A protein surface that mixes nonpolar side chains with charged and polar ones poses a double problem: a binder must shield the former from water while leaving the latter either solvated or suitably paired. The site considered here, on a putative membrane protein from Micrococcaceae, is of this kind, with leucine, methionine, arginine and glutamine on a helical stretch beside strands and loops.

The target sequence, which may be a single domain, is: MIRFENSVNVDRDPSTVFNFVVNFETLPKYDRYVISAQRTSTGPIGVGSTWTHTRTQGPQKIVAPIKLTEFDPPRRFVMESRSGGFEVRSTMTFEPSGDRVTKVTEVLEMKTKGLTRLLEPMIKRQVPKQGAEVHKRLKEVIEAHPAS

The starting design is a 94-residue minibinder: GKDKDEKKEEILAVADFIDFVLDEILDDPDDEDDEELLKEILKILEILAKIVKSNSSSFPPDDDSDDGDGDDDDVLDLLSFLERQVLRYLDRRD

Computed backbone of the complex, before any changes:
Amino acid sequence: MIRFENSVNVDRDPSTVFNFVVNFETLPKYDRYVISAQRTSTGPIGVGSTWTHTRTQGPQKIVAPIKLTEFDPPRRFVMESRSGGFEVRSTMTFEPSGDRVTKVTEVLEMKTKGLTRLLEPMIKRQVPKQGAEVHKRLKEVIEAHPAS
Amino acid sequence: GKDKDEKKEEILAVADFIDFVLDEILDDPDDEDDEELLKEILKILEILAKIVKSNSSSFPPDDDSDDGDGDDDDVLDLLSFLERQVLRYLDRRD
């Protein structure tokens, strides 16, 4: 199990940030490796909600499900995804950090299988860089919308 | 059969992740850690090539360009391409 943590401050209130991020159809707006993401479950977003997203990873496109396993708005959610020899769990927390500022923290846990275990040293070096870029873009995208 | 298919998919997943990492190095050529990373990638590519060659020794290949026989050659071609990319990056550091 490989674990990473990333944080960023977003100049918006926790409910605004939470509601943007927990709708995984927004992933392509801030994660440059996600080509598309679509809701696959119905009803209000909550525990058990699912999406499918398509990622690039090298020359191939990877289609992977997303399942919401914990949902505590506007403070916290957990999602899980599994594909391509990897299992991923993302725990997202949204804490007030001053007036209309939210500290977004992601704890990303990755589990490799079989030959993909050979990638662990590489994952430890590269995934934090990717995560930092994603969180920087997330801040930019959310803040580009009119808040006030 | 199915064990070979699953292992081939893992090899391709590893190769694809390596290709992604090499693209990241090109987009943001950063630092001192890249050389150690490139050397680790070479070791992984060697391991994968040995695995693919070991699996293909079960049958002699019939034909080079027809159906069904290109699976292992396609994987080895990908691994060789990635190896050449890594060696090119390592040469640029001299």
């Amino acid at each position: 199990m490989i674990r990473f943590e990333n944080s960023v401050n977003v100049d918006r209130d926790p409910s605004t940030v939470f509601n943007f991020v927990v709708n995984f159809e927004t992933l392509p707006k801030y994660d440059r490796y996600v080509i598309s993401a679509q809701r696959t479950s119905t009803g209000p977003i909550g525990v058990g909600s699912t999406w499918t997203h398509t990622r690039t990873q090298g020359p191939q496109k990877i289609v992977a499900p997303i399942k919401l396993t914990e949902f505590d708005p506007p403070r916290r959610f957990v999602m899980e995804s599994r594909s391509g020899g990897f299992e991923v769990r993302s725990t997202m927390t949204f804490e007030p950090s001053g007036d209309r500022v939210t500290k977004v923290t992601e704890v990303l846990e990755m589990k490799t299988k079989g030959l993909t275990r050979l990638l662990e040293p590489m994952i430890k070096r590269q995934v934090p860089k990717q995560g930092a870029e994603v969180h920087k873009r997330l801040k930019e995208v959310i803040e580009a919308h009119p808040a006030s | 059969g199915k064990d070979k298919d699953e292992k081939k998919e893992e090899i391709l997943a590893v190769a694809d992740f390596i290709d992604f990492v090499l693209d990241e190095i090109l987009d943001d050529p950063d630092d001192e850690d890249d050389e150690e990373l490139l050397k680790e990638i070479l070791k992984i590519l060697e391991i994968l090539a040995k695995i693919v060659k070991s699996n293909s020794s079960s049958f002699p290949p019939d034909d080079d360009s027809d159906d069904g026989d290109g699976d292992d050659d396609d994987v080895l071609d990908l691994l060789s391409f990635l190896e050449r990319q890594v060696l090119r990056y390592l040469d640029r550091r001299d």

All structures and outcomes below are computed predictions, and none has been confirmed by experiment. Each variant is built on and compared with the baseline, the best design up to that point.

The variant V14Y+E24Y scores far below the starting design. Both positions lie in binder helix 1, where V14 rests against target T116 and L119, and E24 forms a salt bridge with target R32 and a hydrogen bond with Y33. Tyrosine may crowd the first site and cannot supply the charge at the second, but the variant has no reliable modelled pose to test either idea.

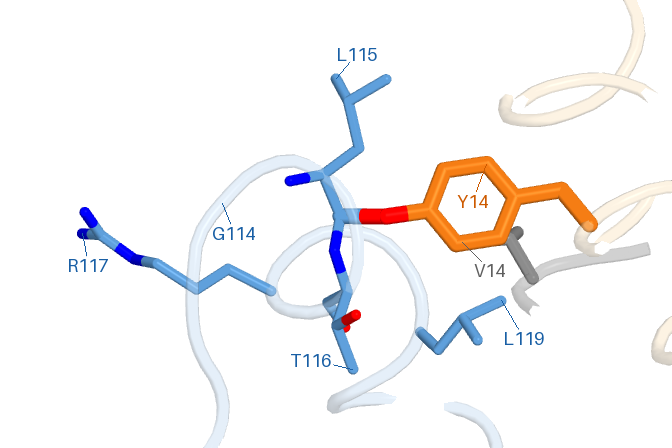
V14Y near target L115, T116 and L119, with the old side chain gray, the new one orange and target residues blue. Only one of the repeated predictions is pictured each time, with dashes for its possible hydrogen bonds; only those that persist from model to model count as bonds in the text.

With F17L+E24R, the modelled interface deteriorates sharply. In the baseline, binder F17 lies against target L119, M122 and I123. Leucine offers less surface there, and arginine at 24 would bring a like charge toward target R32. Both explanations are inferences, since the binder is not placed with confidence.

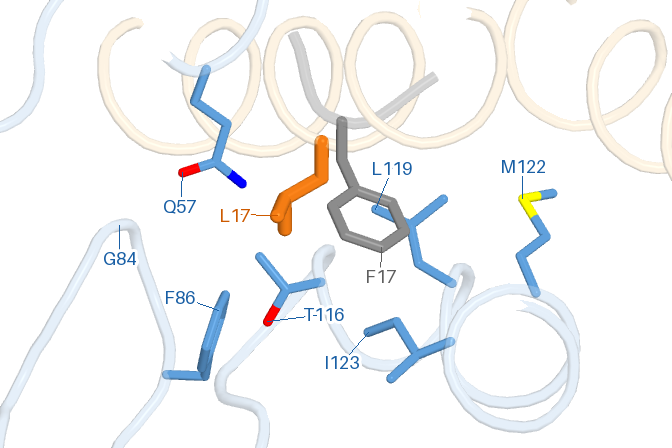
F17L beside target F86, L119, M122 and I123.

F17L+V21L is predicted to be deleterious, and the starting design remains the baseline. Binder V21, one helical turn from F17, originally contacts target Q126. Both substitutions preserve nonpolar character, which suggests that shape matters too, although the pose is too uncertain to show new contacts.

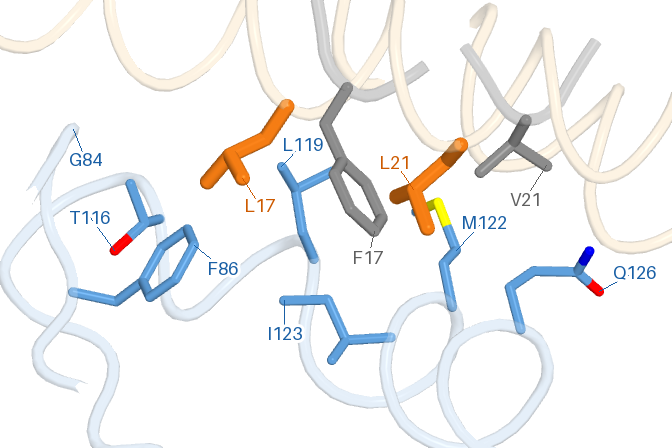
F17L+V21L with target L119, M122, I123 and Q126.

L37Q+E40D comes out ahead in the prediction and becomes the baseline. In binder helix 2, L37 lay against target M122, whereas Q37 lies along R125 and hydrogen-bonds to Q126. An amide plausibly suits this polar stretch of the target helix. Binder E40 only grazed R125 and D40 has no persistent contact, so Q37 is the likelier contributor, though it is not tested alone.

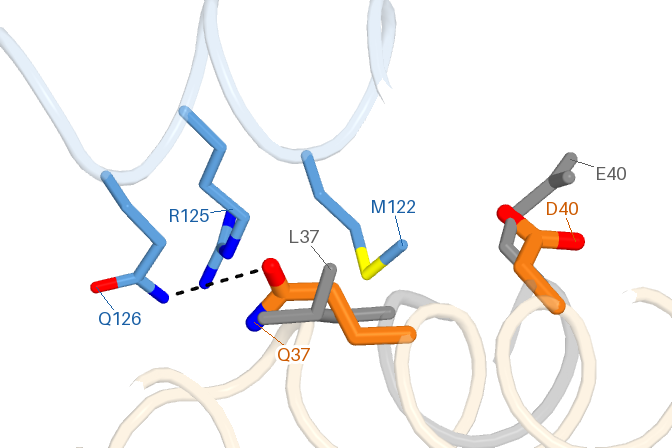
L37Q+E40D next to target M122, R125 and Q126.

I44V+A49E is predicted to be neutral and is not retained. Valine at binder position 44 keeps the contact that isoleucine made with target L118, and position 49 engages the target in neither form. A salt bridge appears between binder E36 and target R125 without evident net benefit.

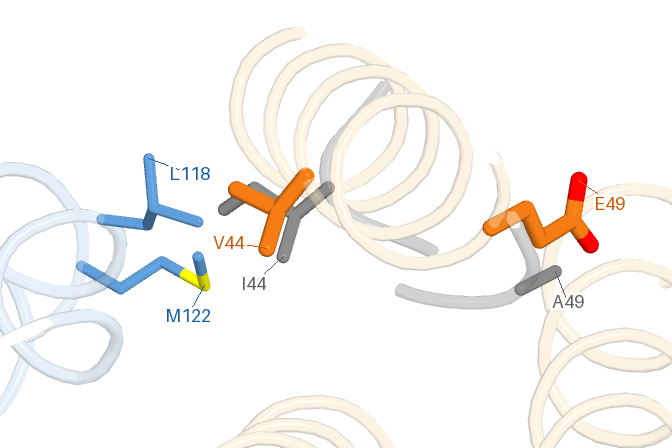
I44V+A49E, shown with target L118 and M122.

The modelled interface improves with A13D+D16A+V75L, and all three substitutions are carried forward. Binder residue 13 stays against target G84, residue 16 still only brushes Q57 and Q60, and residue 75, in helix 3, has no stable target contact. Elsewhere, binder F17 gains target F86 as a partner. Helix 1 may therefore sit more snugly, but the contacts do not identify the substitution responsible.

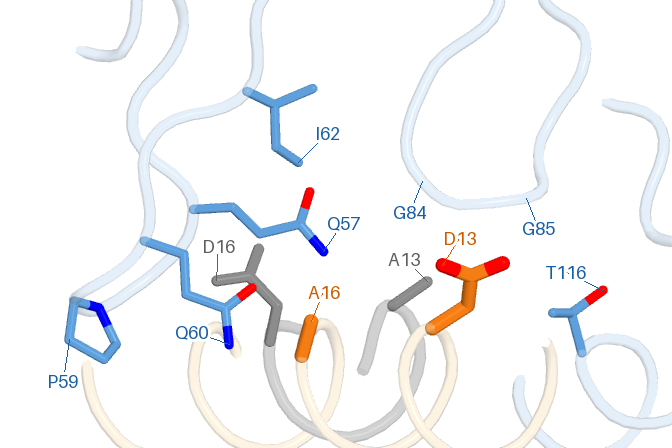
A13D+D16A near target Q57, Q60, G84 and G85.

E10F+F17W falls far behind the new baseline in the prediction. Binder E10 normally lies against target L115 and hydrogen-bonds to its backbone, a bond that a phenylalanine side chain cannot make. Tryptophan may also be too large for the space that F17 occupies among target F86, L119, M122 and I123. No dependable pose emerges to separate these possibilities.

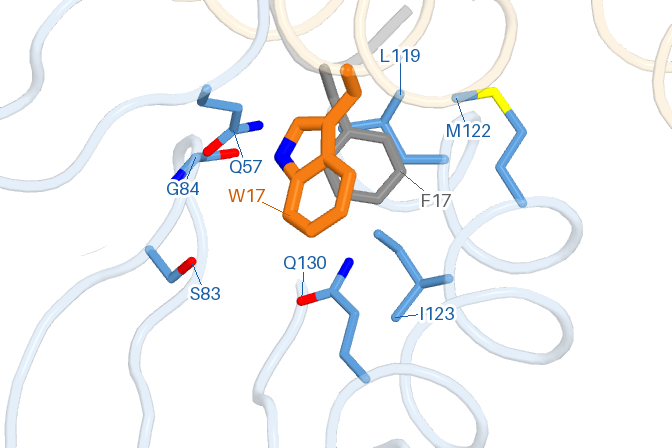
F17W among target Q57, L119, M122 and I123.

F17P+I44L is predicted to be strongly deleterious. The binder's placement becomes uncertain, so it is unknown whether L44 still reaches target L118. Proline removes the aromatic ring at 17 and lacks the backbone amide hydrogen that a helix uses, making it the more probable cause.

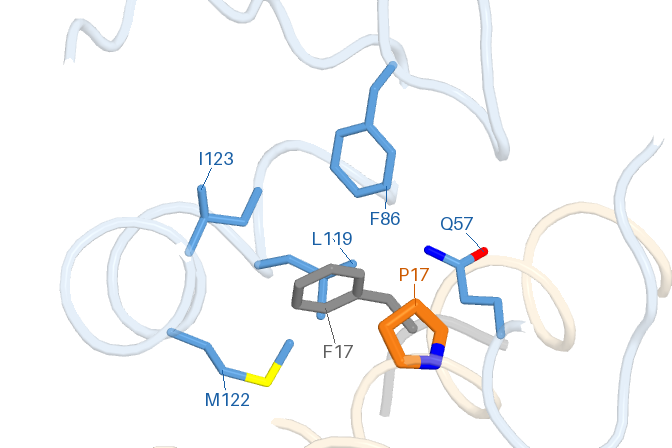
F17P with target F86, L119, M122 and I123.

The triple substitution E10A+F17Y+V21A scores far below the baseline. Binder A10 still touches target L115 but loses the backbone hydrogen bond, and A21 only skims M122, where valine met both M122 and Q126. Y17 keeps the partners of phenylalanine, although its hydroxyl may be costly to bury among them. Any of these changes could contribute.

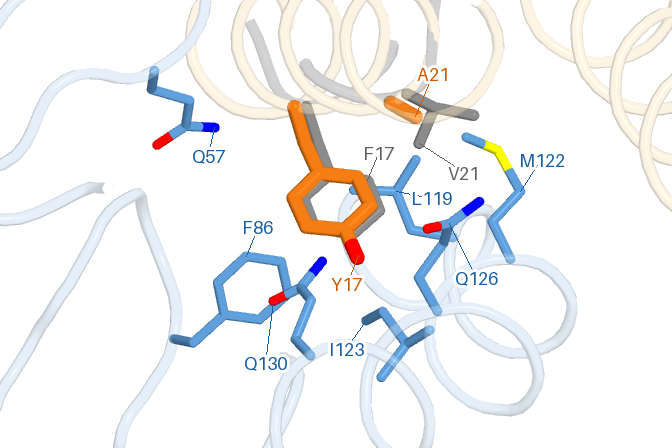
F17Y+V21A beside target F86, L119, M122 and Q126.

V21F+D23V comes out behind in the prediction. Binder F21 extends to target L119 and I123 as well as M122 and Q126, while binder F17 loses M122 and I123 and meets Q57 instead. The two rings appear to compete for one nonpolar patch. Binder position 23 remains only marginally in contact with target G58.

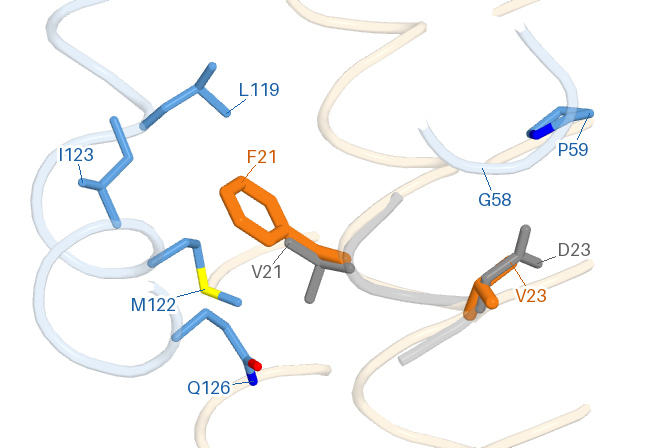
V21F+D23V with target G58, L119, M122, I123 and Q126.

D23E+E24Q scores level with the baseline, which is kept. Binder residue 23 again just grazes target G58. Q24 gives up the salt bridge to target R32, but retains the hydrogen bond to Y33 and adds contact with Q126. The charge at 24 thus seems dispensable when a hydrogen-bonding side chain of similar size remains.

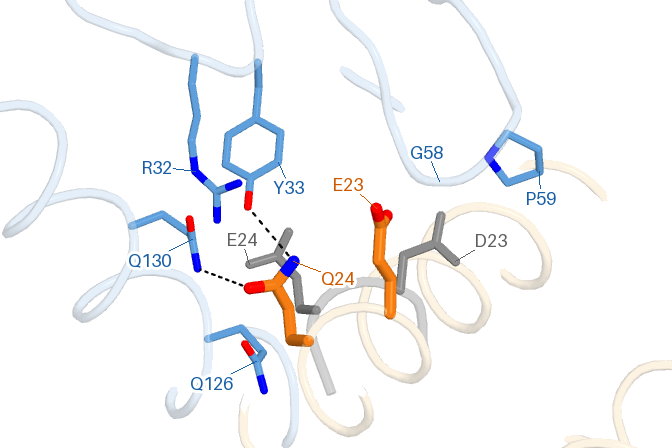
D23E+E24Q near target R32, Y33, G58 and Q126.

Under A16K+I47S, the modelled interface deteriorates. Binder K16 gains contact with target Q60, but S47 loses the hold that isoleucine had on L118. The effects spread: binder Q37 loses its hydrogen bond to target Q126 and, like binder I18, now meets M122, while binder D31 pairs with R125. Uncovering L118 is a plausible cost, though lysine may share the responsibility.

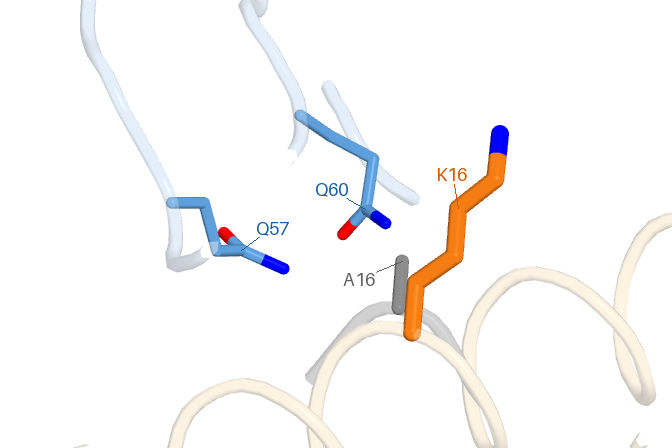
A16K alongside target Q57 and Q60.

D34N+I41M is predicted to be beneficial and becomes the baseline. Binder residue 34 has no lasting target contact before or after, and M41 lies against target M122 just as isoleucine did, so the contacts do not explain the gain. Flexible methionine may fit more closely, or removing a charge may ease repulsion within an acidic stretch of the binder.

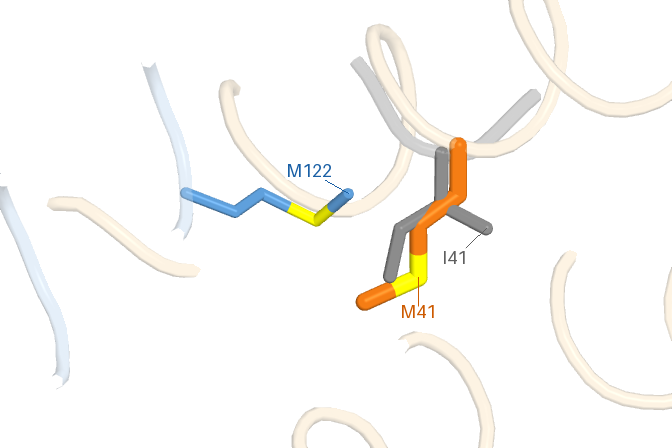
I41M next to target M122.

K7Q+F17V+D33N scores below this baseline. Binder V17 keeps target F86 and L119 but no longer reaches M122 or I123, and N33 loses the salt bridge that aspartate made with target R125. Binder residue 7 hardly touches L115 in either form. Reduced nonpolar coverage and the lost charge pair are both credible causes.

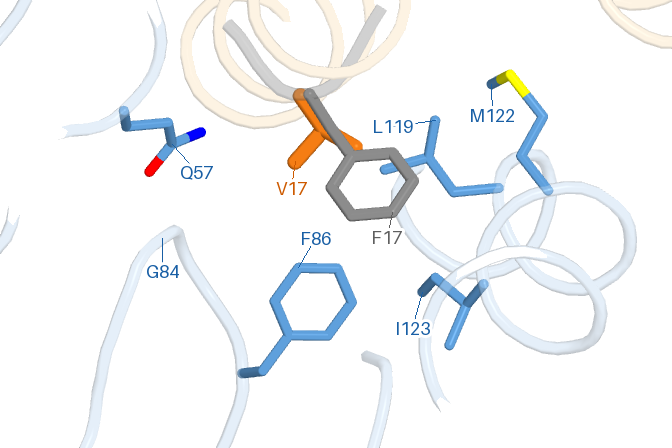
F17V among target F86, L119, M122 and I123.

L12K+A16S leaves the prediction essentially unchanged and is not adopted. Binder S16 forms hydrogen bonds with target Q57 and Q60, which alanine only brushed, and binder K7 settles against L115. Residue 12 has no regular target partner either way. The new hydrogen bonds may simply replace those made with water.

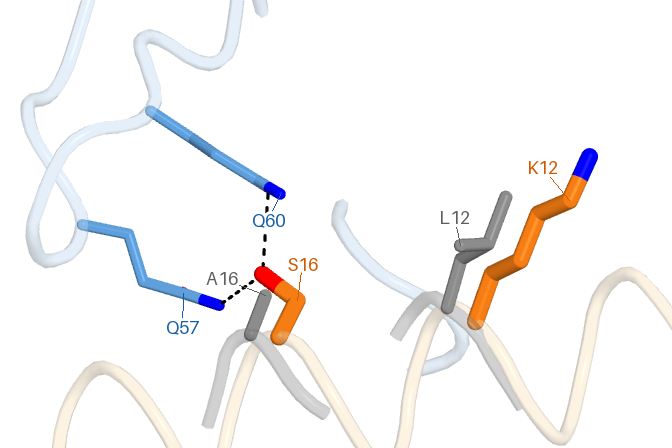
L12K+A16S, shown with target Q57 and Q60.

The best design overall carries A13D+D16A+D34N+L37Q+E40D+I41M+V75L. It scores far above the starting design, and its interface is predicted with confidence.

Its sequence is: GKDKDEKKEEILDVAAFIDFVLDEILDDPDDEDNEEQLKDMLKILEILAKIVKSNSSSFPPDDDSDDGDGDDDDLLDLLSFLERQVLRYLDRRD

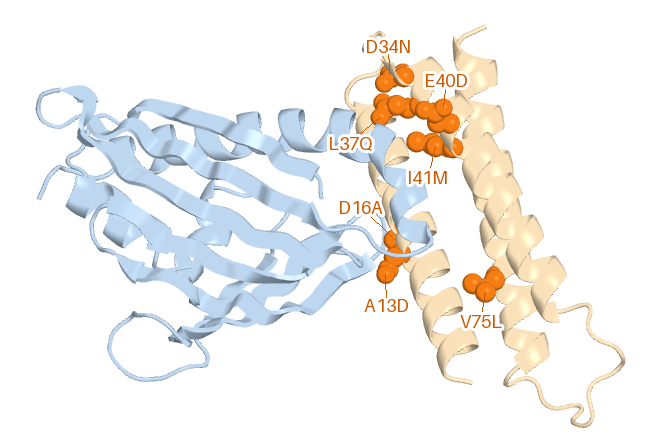
The final complex, with the target pale blue, the binder pale orange and side chains that differ from the start as orange spheres.

The predictions favor a binder that covers the target's nonpolar patch with two helices. On helix 1, F17 sits among target F86, L119, M122 and I123, flanked by the compact V14 and V21, while I11 covers L115. Helix 2 contributes nonpolar side chains at 41 for target M122, at 44 and 47 for L118, and at 51 for L115.

Around this core, the favored binder residues are polar. E10 bonds to the backbone of target L115, Q37 to Q126, and glutamate or glutamine at 24 to Y33. Acidic side chains meet the basic edge of the site, with binder D33 and E36 at target R125, and D28 and D31 at K129. Position 16 accepts alanine or serine.

The predictions disfavor replacing F17, enlarging or shrinking V21, placing tyrosine at 14 or tyrosine or arginine at 24, and giving up the contacts of E10, D33 or I47. Because every substitution arrives with others, these assignments remain inferences. The most consistent pattern is to keep phenylalanine at 17, with neighbors that support it without crowding it.